Side-chain substitutions in a minibinder against HypA

A phenylalanine stands on a helix of the hydrogenase maturation factor HypA from Fretibacterium, its aromatic ring offered to any approaching partner. Leucines, valines and an alanine extend this nonpolar surface, and nearby loops add an asparagine, an arginine and a glutamate. The binder set against this site has 63 residues arranged in three helices.

Target sequence: MHELALTESVNNAILGLCERAGWTRVRRIVLKVGGLRRANPELVAFAFSVVSRGTATEGAELSILSLPIVFRCRACGRDTGSESTAFVCPRCGSPDVELLSGLELSIDSMEVEGGGTSPEEDL

Starting binder sequence: PSALERALMRMVDDMSRASYERFVRNLKELLREELDPEERRRKQHALRVMEVQWPKYLAEQAQ

A model of the two together, with the target as the first chain:
Amino acid sequence: MHELALTESVNNAILGLCERAGWTRVRRIVLKVGGLRRANPELVAFAFSVVSRGTATEGAELSILSLPIVFRCRACGRDTGSESTAFVCPRCGSPDVELLSGLELSIDSMEVEGGGTSPEEDL
Amino acid sequence: PSALERALMRMVDDMSRASYERFVRNLKELLREELDPEERRRKQHALRVMEVQWPKYLAEQAQ
Repeated sequence: MHELALTESVNNAILGLCERAGWTRVRRIVLKVGGLRRANPELVAFAFSVVSRGTATEGAELSILSLPIVFRCRACGRDTGSESTAFVCPRCGSPDVELLSGLELSIDSMEVEGGGTSPEEDL
Repeated sequence: PSALERALMRMVDDMSRASYERFVRNLKELLREELDPEERRRKQHALRVMEVQWPKYLAEQAQ
């Protein structure tokens, strides 16, 4: 897991949006991060405060919504939440599972200046 | 070490020299400008952890 790389990717995506939209300042960012990203939210927020220096995102409030790991068993059809990486159905023991959530990395919302309201964006 | 300190050390272990130097430069500039004593201490602590870890990482790679 590379919190710095994740943080830099997010900041670059936001700065790209700012350039295209004409936004001059970002005041607040809400980021959705899936549990399989294994990102420490405190470190991501800290790294963001450093990486954003001298850019439109400097000083922005960063909030992280951590999303659960959820998978569906293809053998029995049950949806199961997990806080571990054991990818077997707890009901039937099948390893044939589909990941429904846990890999999210997207912008839930942003508050900006110099343009309109930003939409949610995936990263 | 705390959970945050361990995360910082892992971050340093994955940095290129260029990324490390850029990050530390930015952190030092923010530290010089920080007026809130609690945030200043937090940034100072993070900087110390990174500056201790970086030479250890380099020494391990040289072996």

All structures and binding effects described here are predicted by computation, and none is measured in a laboratory. Each variant is built on the best design so far, called the incumbent, and compared with it.

1. The substitution L27→K replaces a leucine on the binder's second helix that rests against target F46 and V50. Computed against the starting design, it is strongly negative for binding and is dropped. No reliable bound arrangement emerges, probably because lysine brings a charge onto a nonpolar surface that cannot compensate for its lost hydration.

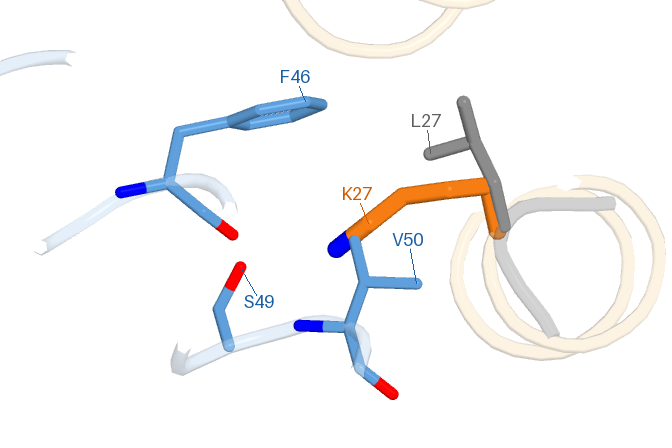
L27→K is overlaid on the earlier design's pose, with the old side chain gray, the new one orange, and target F46, S49 and V50 blue. Dashes in these pictures mark polar contacts in a single prediction; the text follows the consensus of the predictions, so the two can differ.

2. This variant combines R10→G and E33→D. Binder R10 forms a salt bridge with target E3, while binder E33 pairs with target R53 near the like-charged E58. The predicted interaction loses much strength against the incumbent, which stays. The binder cannot be placed with confidence. Lost charge pairing or a helix loosened by glycine could be responsible, but the substitutions cannot be judged separately.

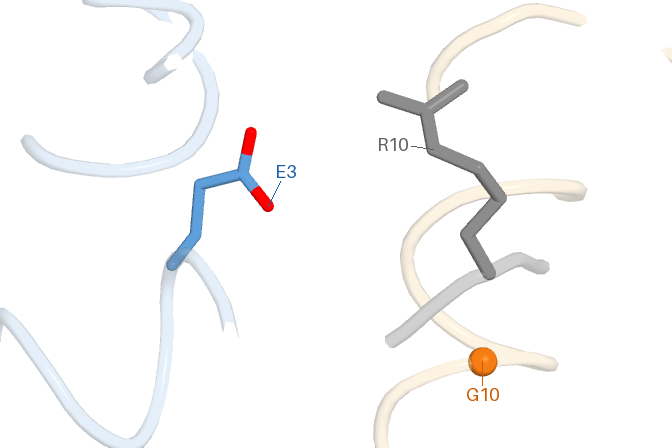
R10→G is shown with target E3.

3. A7→S adds a hydroxyl to a first-helix alanine lying against target N40 and L43. Carrying it, the binder forms a predicted interaction that roughly matches the incumbent's, so alanine stays. The serine hydrogen-bonds to N40 and still meets L43. Elsewhere, binder N26 gains contact with target V50, including a backbone hydrogen bond, and binder R10 loses its salt bridge. These changes may offset one another.

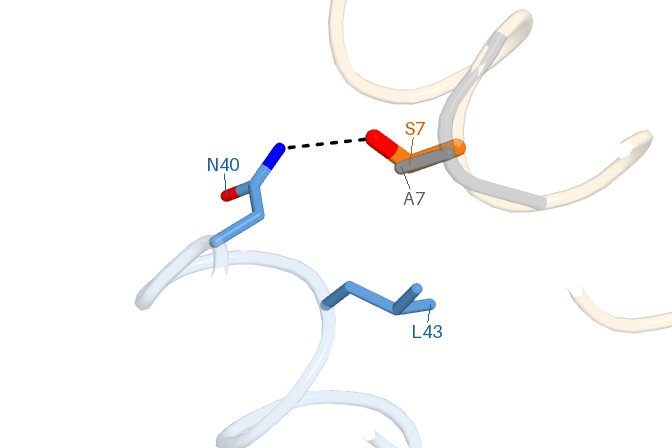
A7→S is shown with target N40 and L43.

4. A3→S and A46→G alter two binder alanines: A3, on the first helix, grazes target N40, and A46, on the third, leans on target F46. The computed outcome is positive for binding, and this variant becomes the incumbent. S3 hydrogen-bonds to N40, while G46 hardly reaches the ring. Binder N26 gains a hydrogen bond to target R53, binder M11 shifts from target L4 to M1, and binder M15 and R22 lose their contacts with target L4 and E8, respectively. The new hydrogen bonds may help, but neither substitution can be credited alone.

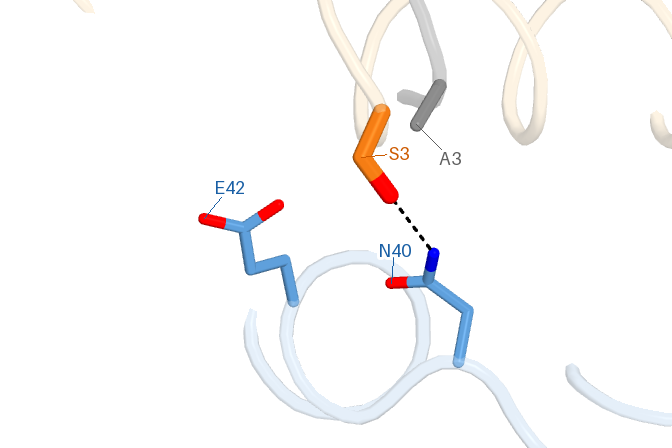
A3→S is shown with target N40 and E42.

5. L8→F enlarges a first-helix leucine that nestles against target L43 and F46. The modelled interaction loses a great deal of strength, and the incumbent stands. No trustworthy complex is obtained. Since phenylalanine is also nonpolar, the likely difficulty is shape: a rigid ring may not fit where a branched leucine does.

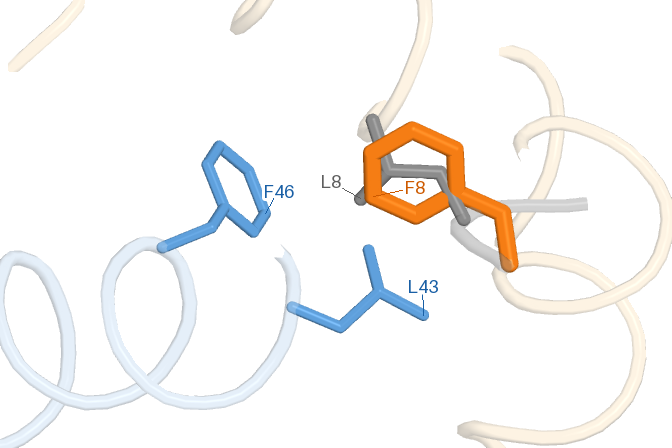
L8→F is shown with target L43 and F46.

6. L8→G removes that same side chain from target L43 and F46, while R42→M replaces a third-helix arginine that only brushes target F46 and S49. Carrying both, the binder is predicted to interact far more weakly than the incumbent, and neither is kept. Its position on the target is unresolved. A cavity left by the leucine is a plausible cause, although the methionine may contribute.

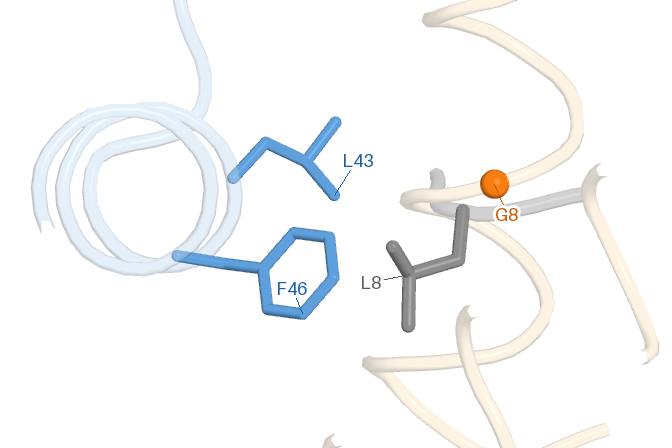
L8→G is shown with target L43 and F46.

7. A7→L and L27→Y add bulk at two binder positions, the first touching target N40 and L43, the second target F46 and V50. Computed against the incumbent, the pair is strongly negative for binding and is set aside. There is no dependable structure to inspect, but crowding at either position could keep the helices from settling onto the target.

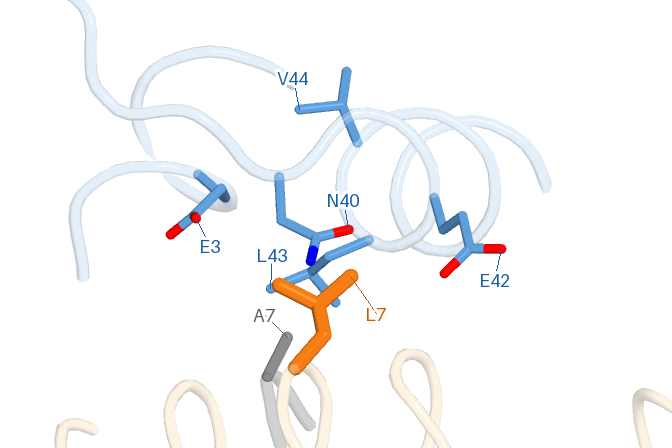
A7→L is overlaid on the earlier design's pose beside target E3, N40, E42, L43 and V44.

8. F23→L shrinks a second-helix residue whose ring spans target L4, F46, A47 and V50. The predicted interaction falls far below the incumbent's in strength, so F23 stays. The variant finds no convincing placement. Nonpolar character alone seems insufficient here, and the breadth of the ring is probably needed to cover the patch.

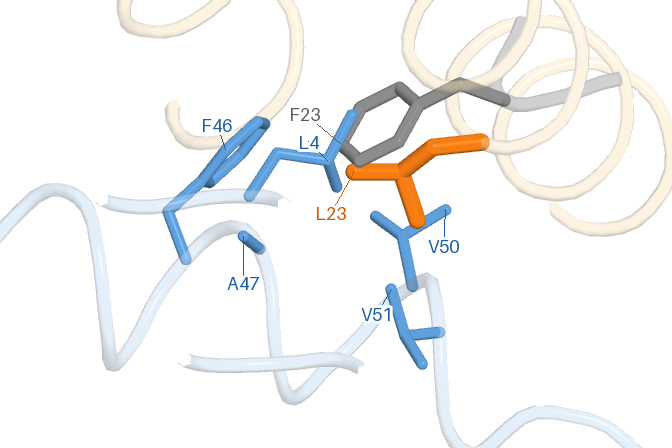
F23→L is overlaid on the earlier design's pose beside target L4, F46, A47, V50 and V51.

9. M11→E is paired with N26→W. Binder M11 touches target M1 and L43, and binder N26 lies against target R53 and hydrogen-bonds to it. With these substitutions, the binder forms a much weaker predicted interaction, and the incumbent remains. The bound geometry is uncertain. A carboxylate among nonpolar residues could explain the loss, as could a bulky indole replacing a small amide.

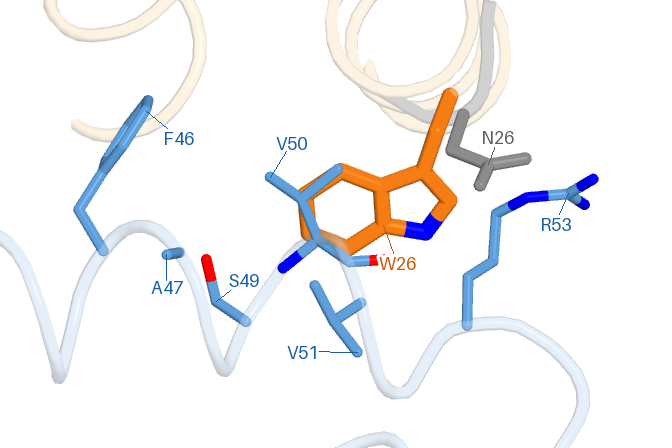
N26→W is overlaid on the earlier design's pose near target F46, S49, V50 and R53.

10. L4→F puts a ring on the binder's first helix, where leucine contacts target E42 and L43. The computed effect is positive for binding, and the variant becomes the incumbent. F4 keeps those neighbors and also reaches target F46. Binder M11 returns from target M1 to target L4, while binder S3 loses a hydrogen bond to target N40. Wider nonpolar coverage, including contact between aromatic rings, probably outweighs that loss.

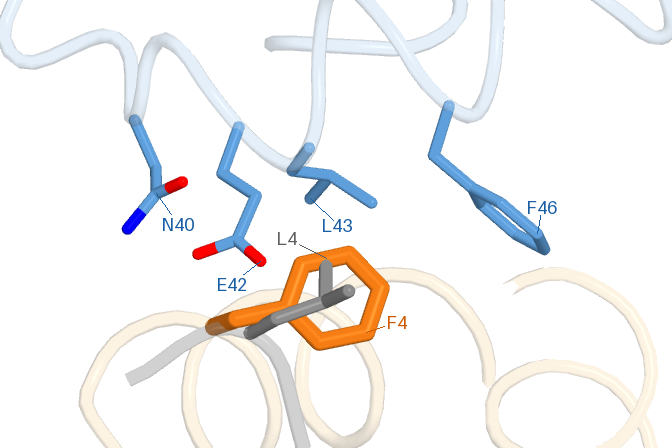
Binder L4→F is shown with target N40, E42, L43 and F46.

11. L30→E introduces an acid where a second-helix leucine lies across target V50 and R53. The modelled interaction loses strength against the incumbent, and leucine is retained. Binder E30 and E33 both form salt bridges with R53, but E30 gives up V50 and sits near target E58, and binder N26 loses its hydrogen bond to R53. Repulsion and disturbed hydrogen bonding may cost more than the salt bridges return.

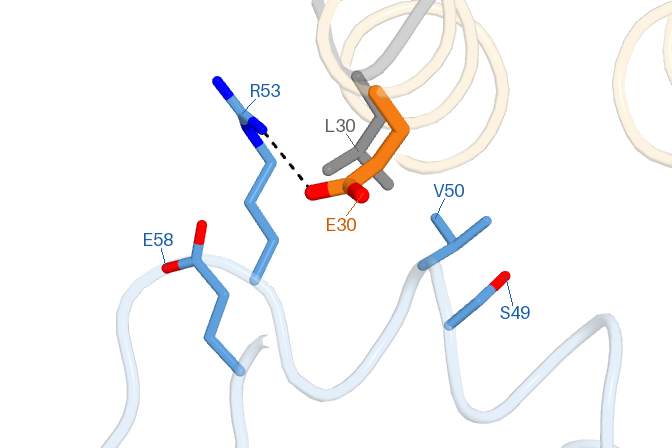
L30→E is shown with target S49, V50, R53 and E58.

12. L27→I moves the branch point of the binder side chain that meets target F46 and V50. Carrying it, the binder is expected to interact about as strongly as the incumbent, which stays. I27 keeps only V50, and binder L30 loses its contact with that valine, while binder S3 and K43 gain hydrogen bonds to target N40 and S49, respectively. An aliphatic residue of the same size appears to be accommodated through small adjustments.

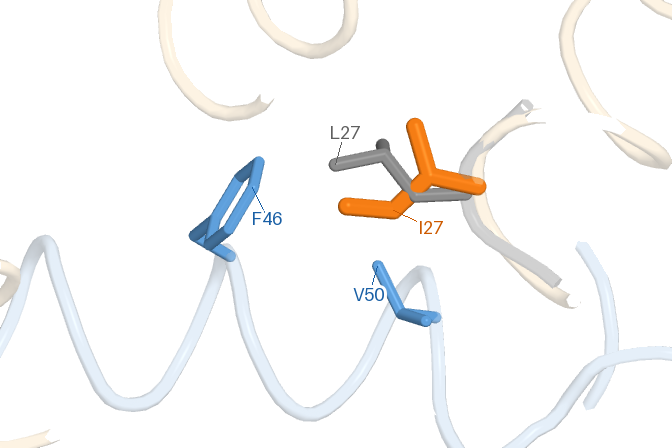
L27→I is shown with target F46 and V50.

13. S3→Y accompanies K43→R. Binder S3 has a backbone hydrogen bond with target N40, and binder K43, on the third helix, skims target F46 and S49. Computed against the incumbent, the pair is negative for binding and is not kept. Y3 rests against N40 in place of the hydrogen bond, R43 remains peripheral, and binder E33 gains a salt bridge to target R53. The change at position 3 is a plausible cause, though it is not isolated.

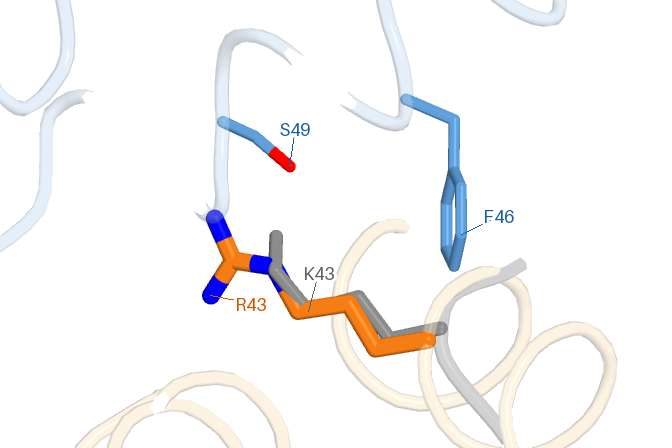
K43→R is shown with target F46 and S49.

14. F4→N exchanges the binder ring covering target E42, L43 and F46 for a small amide. The predicted interaction loses much of the incumbent's strength, so F4 remains. No clear binding mode is found. Asparagine is probably too short and polar for a surface that accepts leucine and favors phenylalanine.

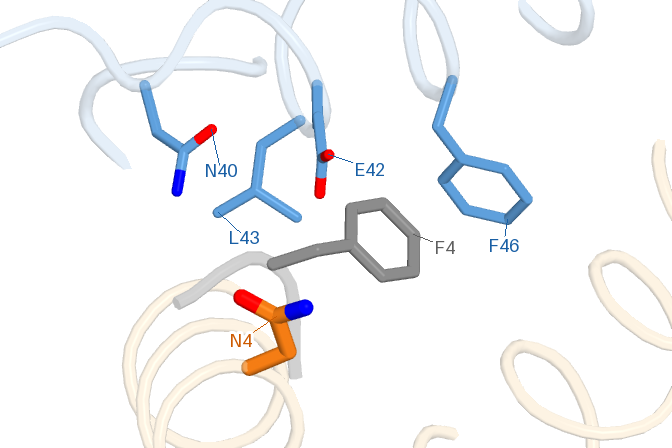
F4→N is shown with target N40, E42, L43 and F46.

15. F23→V and E29→Q both alter the binder's second helix, where F23 contacts target L4, F46, A47 and V50, and E29 lies along target R53. Carrying them, the binder forms a far weaker modelled interaction than the incumbent, and both are dropped. Q29 still meets R53, but V23 reaches only V50. Lost packing at position 23 is the likely cause, in agreement with F23→L, although E29→Q is not tested alone.

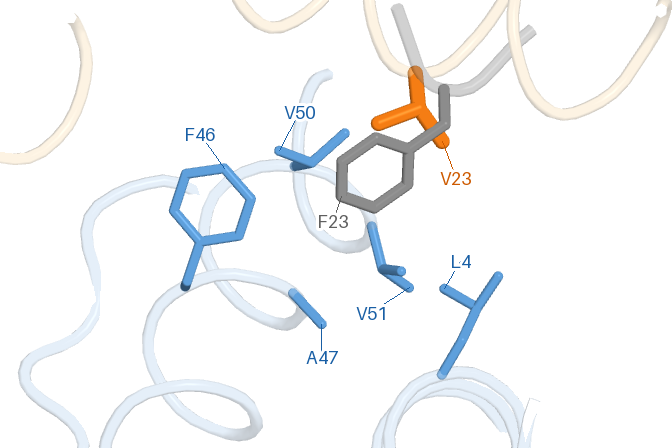
F23→V is shown with target L4, F46, A47, V50 and V51.

16. N26→Y and K43→N replace the binder asparagine bonded to target R53 and the lysine at the fringe of target F46 and S49. The computed outcome is negative for binding, leaving the incumbent in place. Y26 touches target V50 and R53 without the hydrogen bond, and N43 stays marginal. Binder S3, E29 and L30 gain contacts with target N40, R53 and S49, respectively, so the contacts do not readily explain the decline.

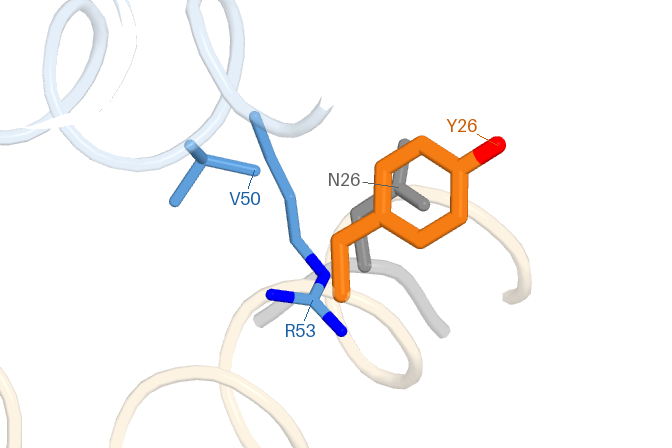
N26→Y is shown with target V50 and R53.

17. L30→G deletes the binder side chain resting on target V50 and R53. The predicted interaction keeps approximately the strength of the incumbent, which is retained. G30 scarcely reaches R53, but binder N26 now touches V50 and bonds to its backbone, and binder D14 bonds to the backbone of target M1. These contacts may compensate, suggesting that the penalty for L30→E involves more than losing leucine.

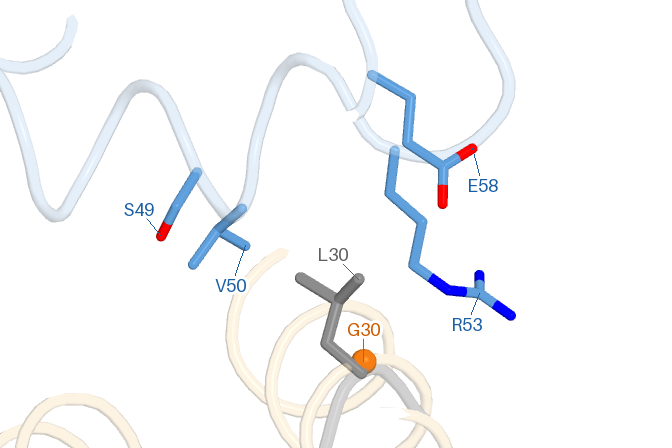
L30→G is shown with target S49, V50, R53 and E58.

18. N26→D turns the binder amide that hydrogen-bonds to target R53 into a carboxylate. Carrying it, the binder forms a predicted interaction that about matches the incumbent's, and asparagine stays. D26 remains against R53, now in a salt bridge. The added attraction may be balanced by the cost of drawing water away from the charges.

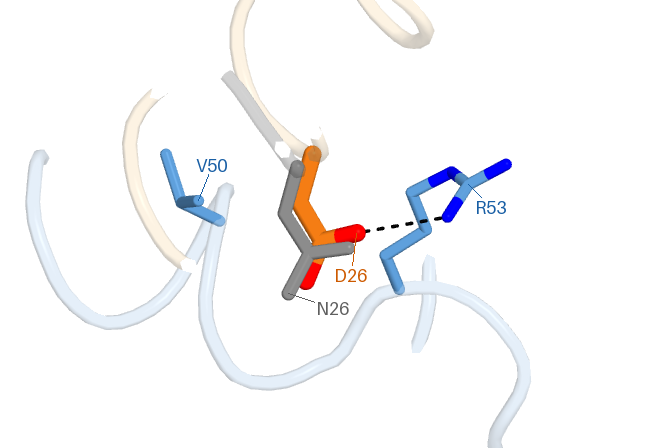
N26→D is shown with target V50 and R53.

19. F4→L is combined with L30→M. Binder F4 covers target E42, L43 and F46, and binder L30 meets target V50 and R53. Computed against the incumbent, the pair is strongly negative for binding and is rejected. Binder L4 no longer reaches F46, while M30 adds target S49. Binder S3 gains a hydrogen bond to target N40, and target R53 trades its hydrogen bond with binder N26 for a salt bridge with binder E33. Undoing variant 10 probably explains part of the loss, but methionine may also contribute.

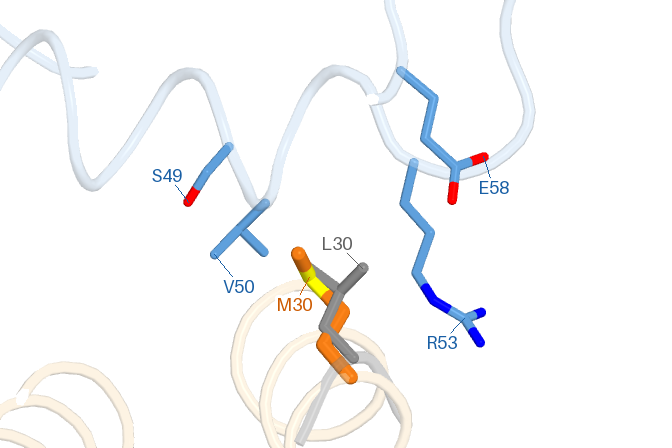
L30→M is shown with target S49, V50, R53 and E58.

The best design overall is variant 10, which carries A3→S, L4→F and A46→G. Its predicted binding is far better than that of the starting design, and its interface is modelled with confidence.

Final binder sequence: PSSFERALMRMVDDMSRASYERFVRNLKELLREELDPEERRRKQHGLRVMEVQWPKYLAEQAQ

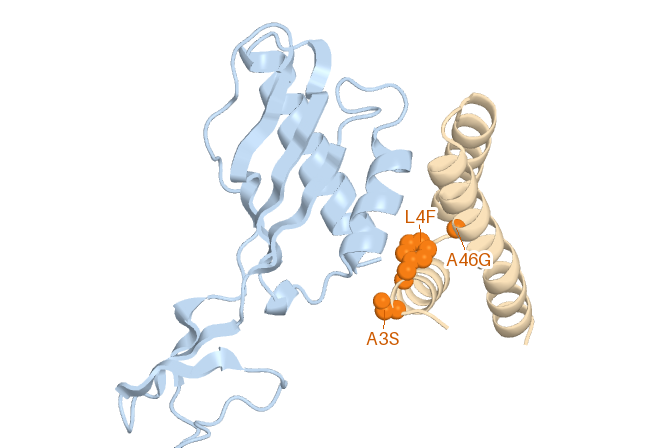
The final complex is shown with the target pale blue, the binder pale orange, and the side chains that differ from the start as orange spheres.

The predictions favor a binder that covers target L43, F46 and V50 with closely fitted nonpolar side chains. Binder positions 4, 8, 23 and 27 appear to carry this interface. Phenylalanine is preferred at 4 and 23, leucine at 8, and leucine or isoleucine at 27. Alanine or serine serves at 7, and methionine at 11 extends the packing to target L4, although its contribution is not isolated.

At the polar edge, the predictions favor modest side chains: serine at binder position 3 beside target N40, on the evidence of paired substitutions only, and asparagine or aspartate at 26 beside target R53. Binder position 30 tolerates glycine as well as leucine. The changes to avoid are lysine at 27, an acid at 30 near target E58, phenylalanine at 8, and smaller replacements for the rings at 4 and 23. An added hydrogen bond or salt bridge does not reliably improve predicted binding, which appears to depend more on the fit of the nonpolar core.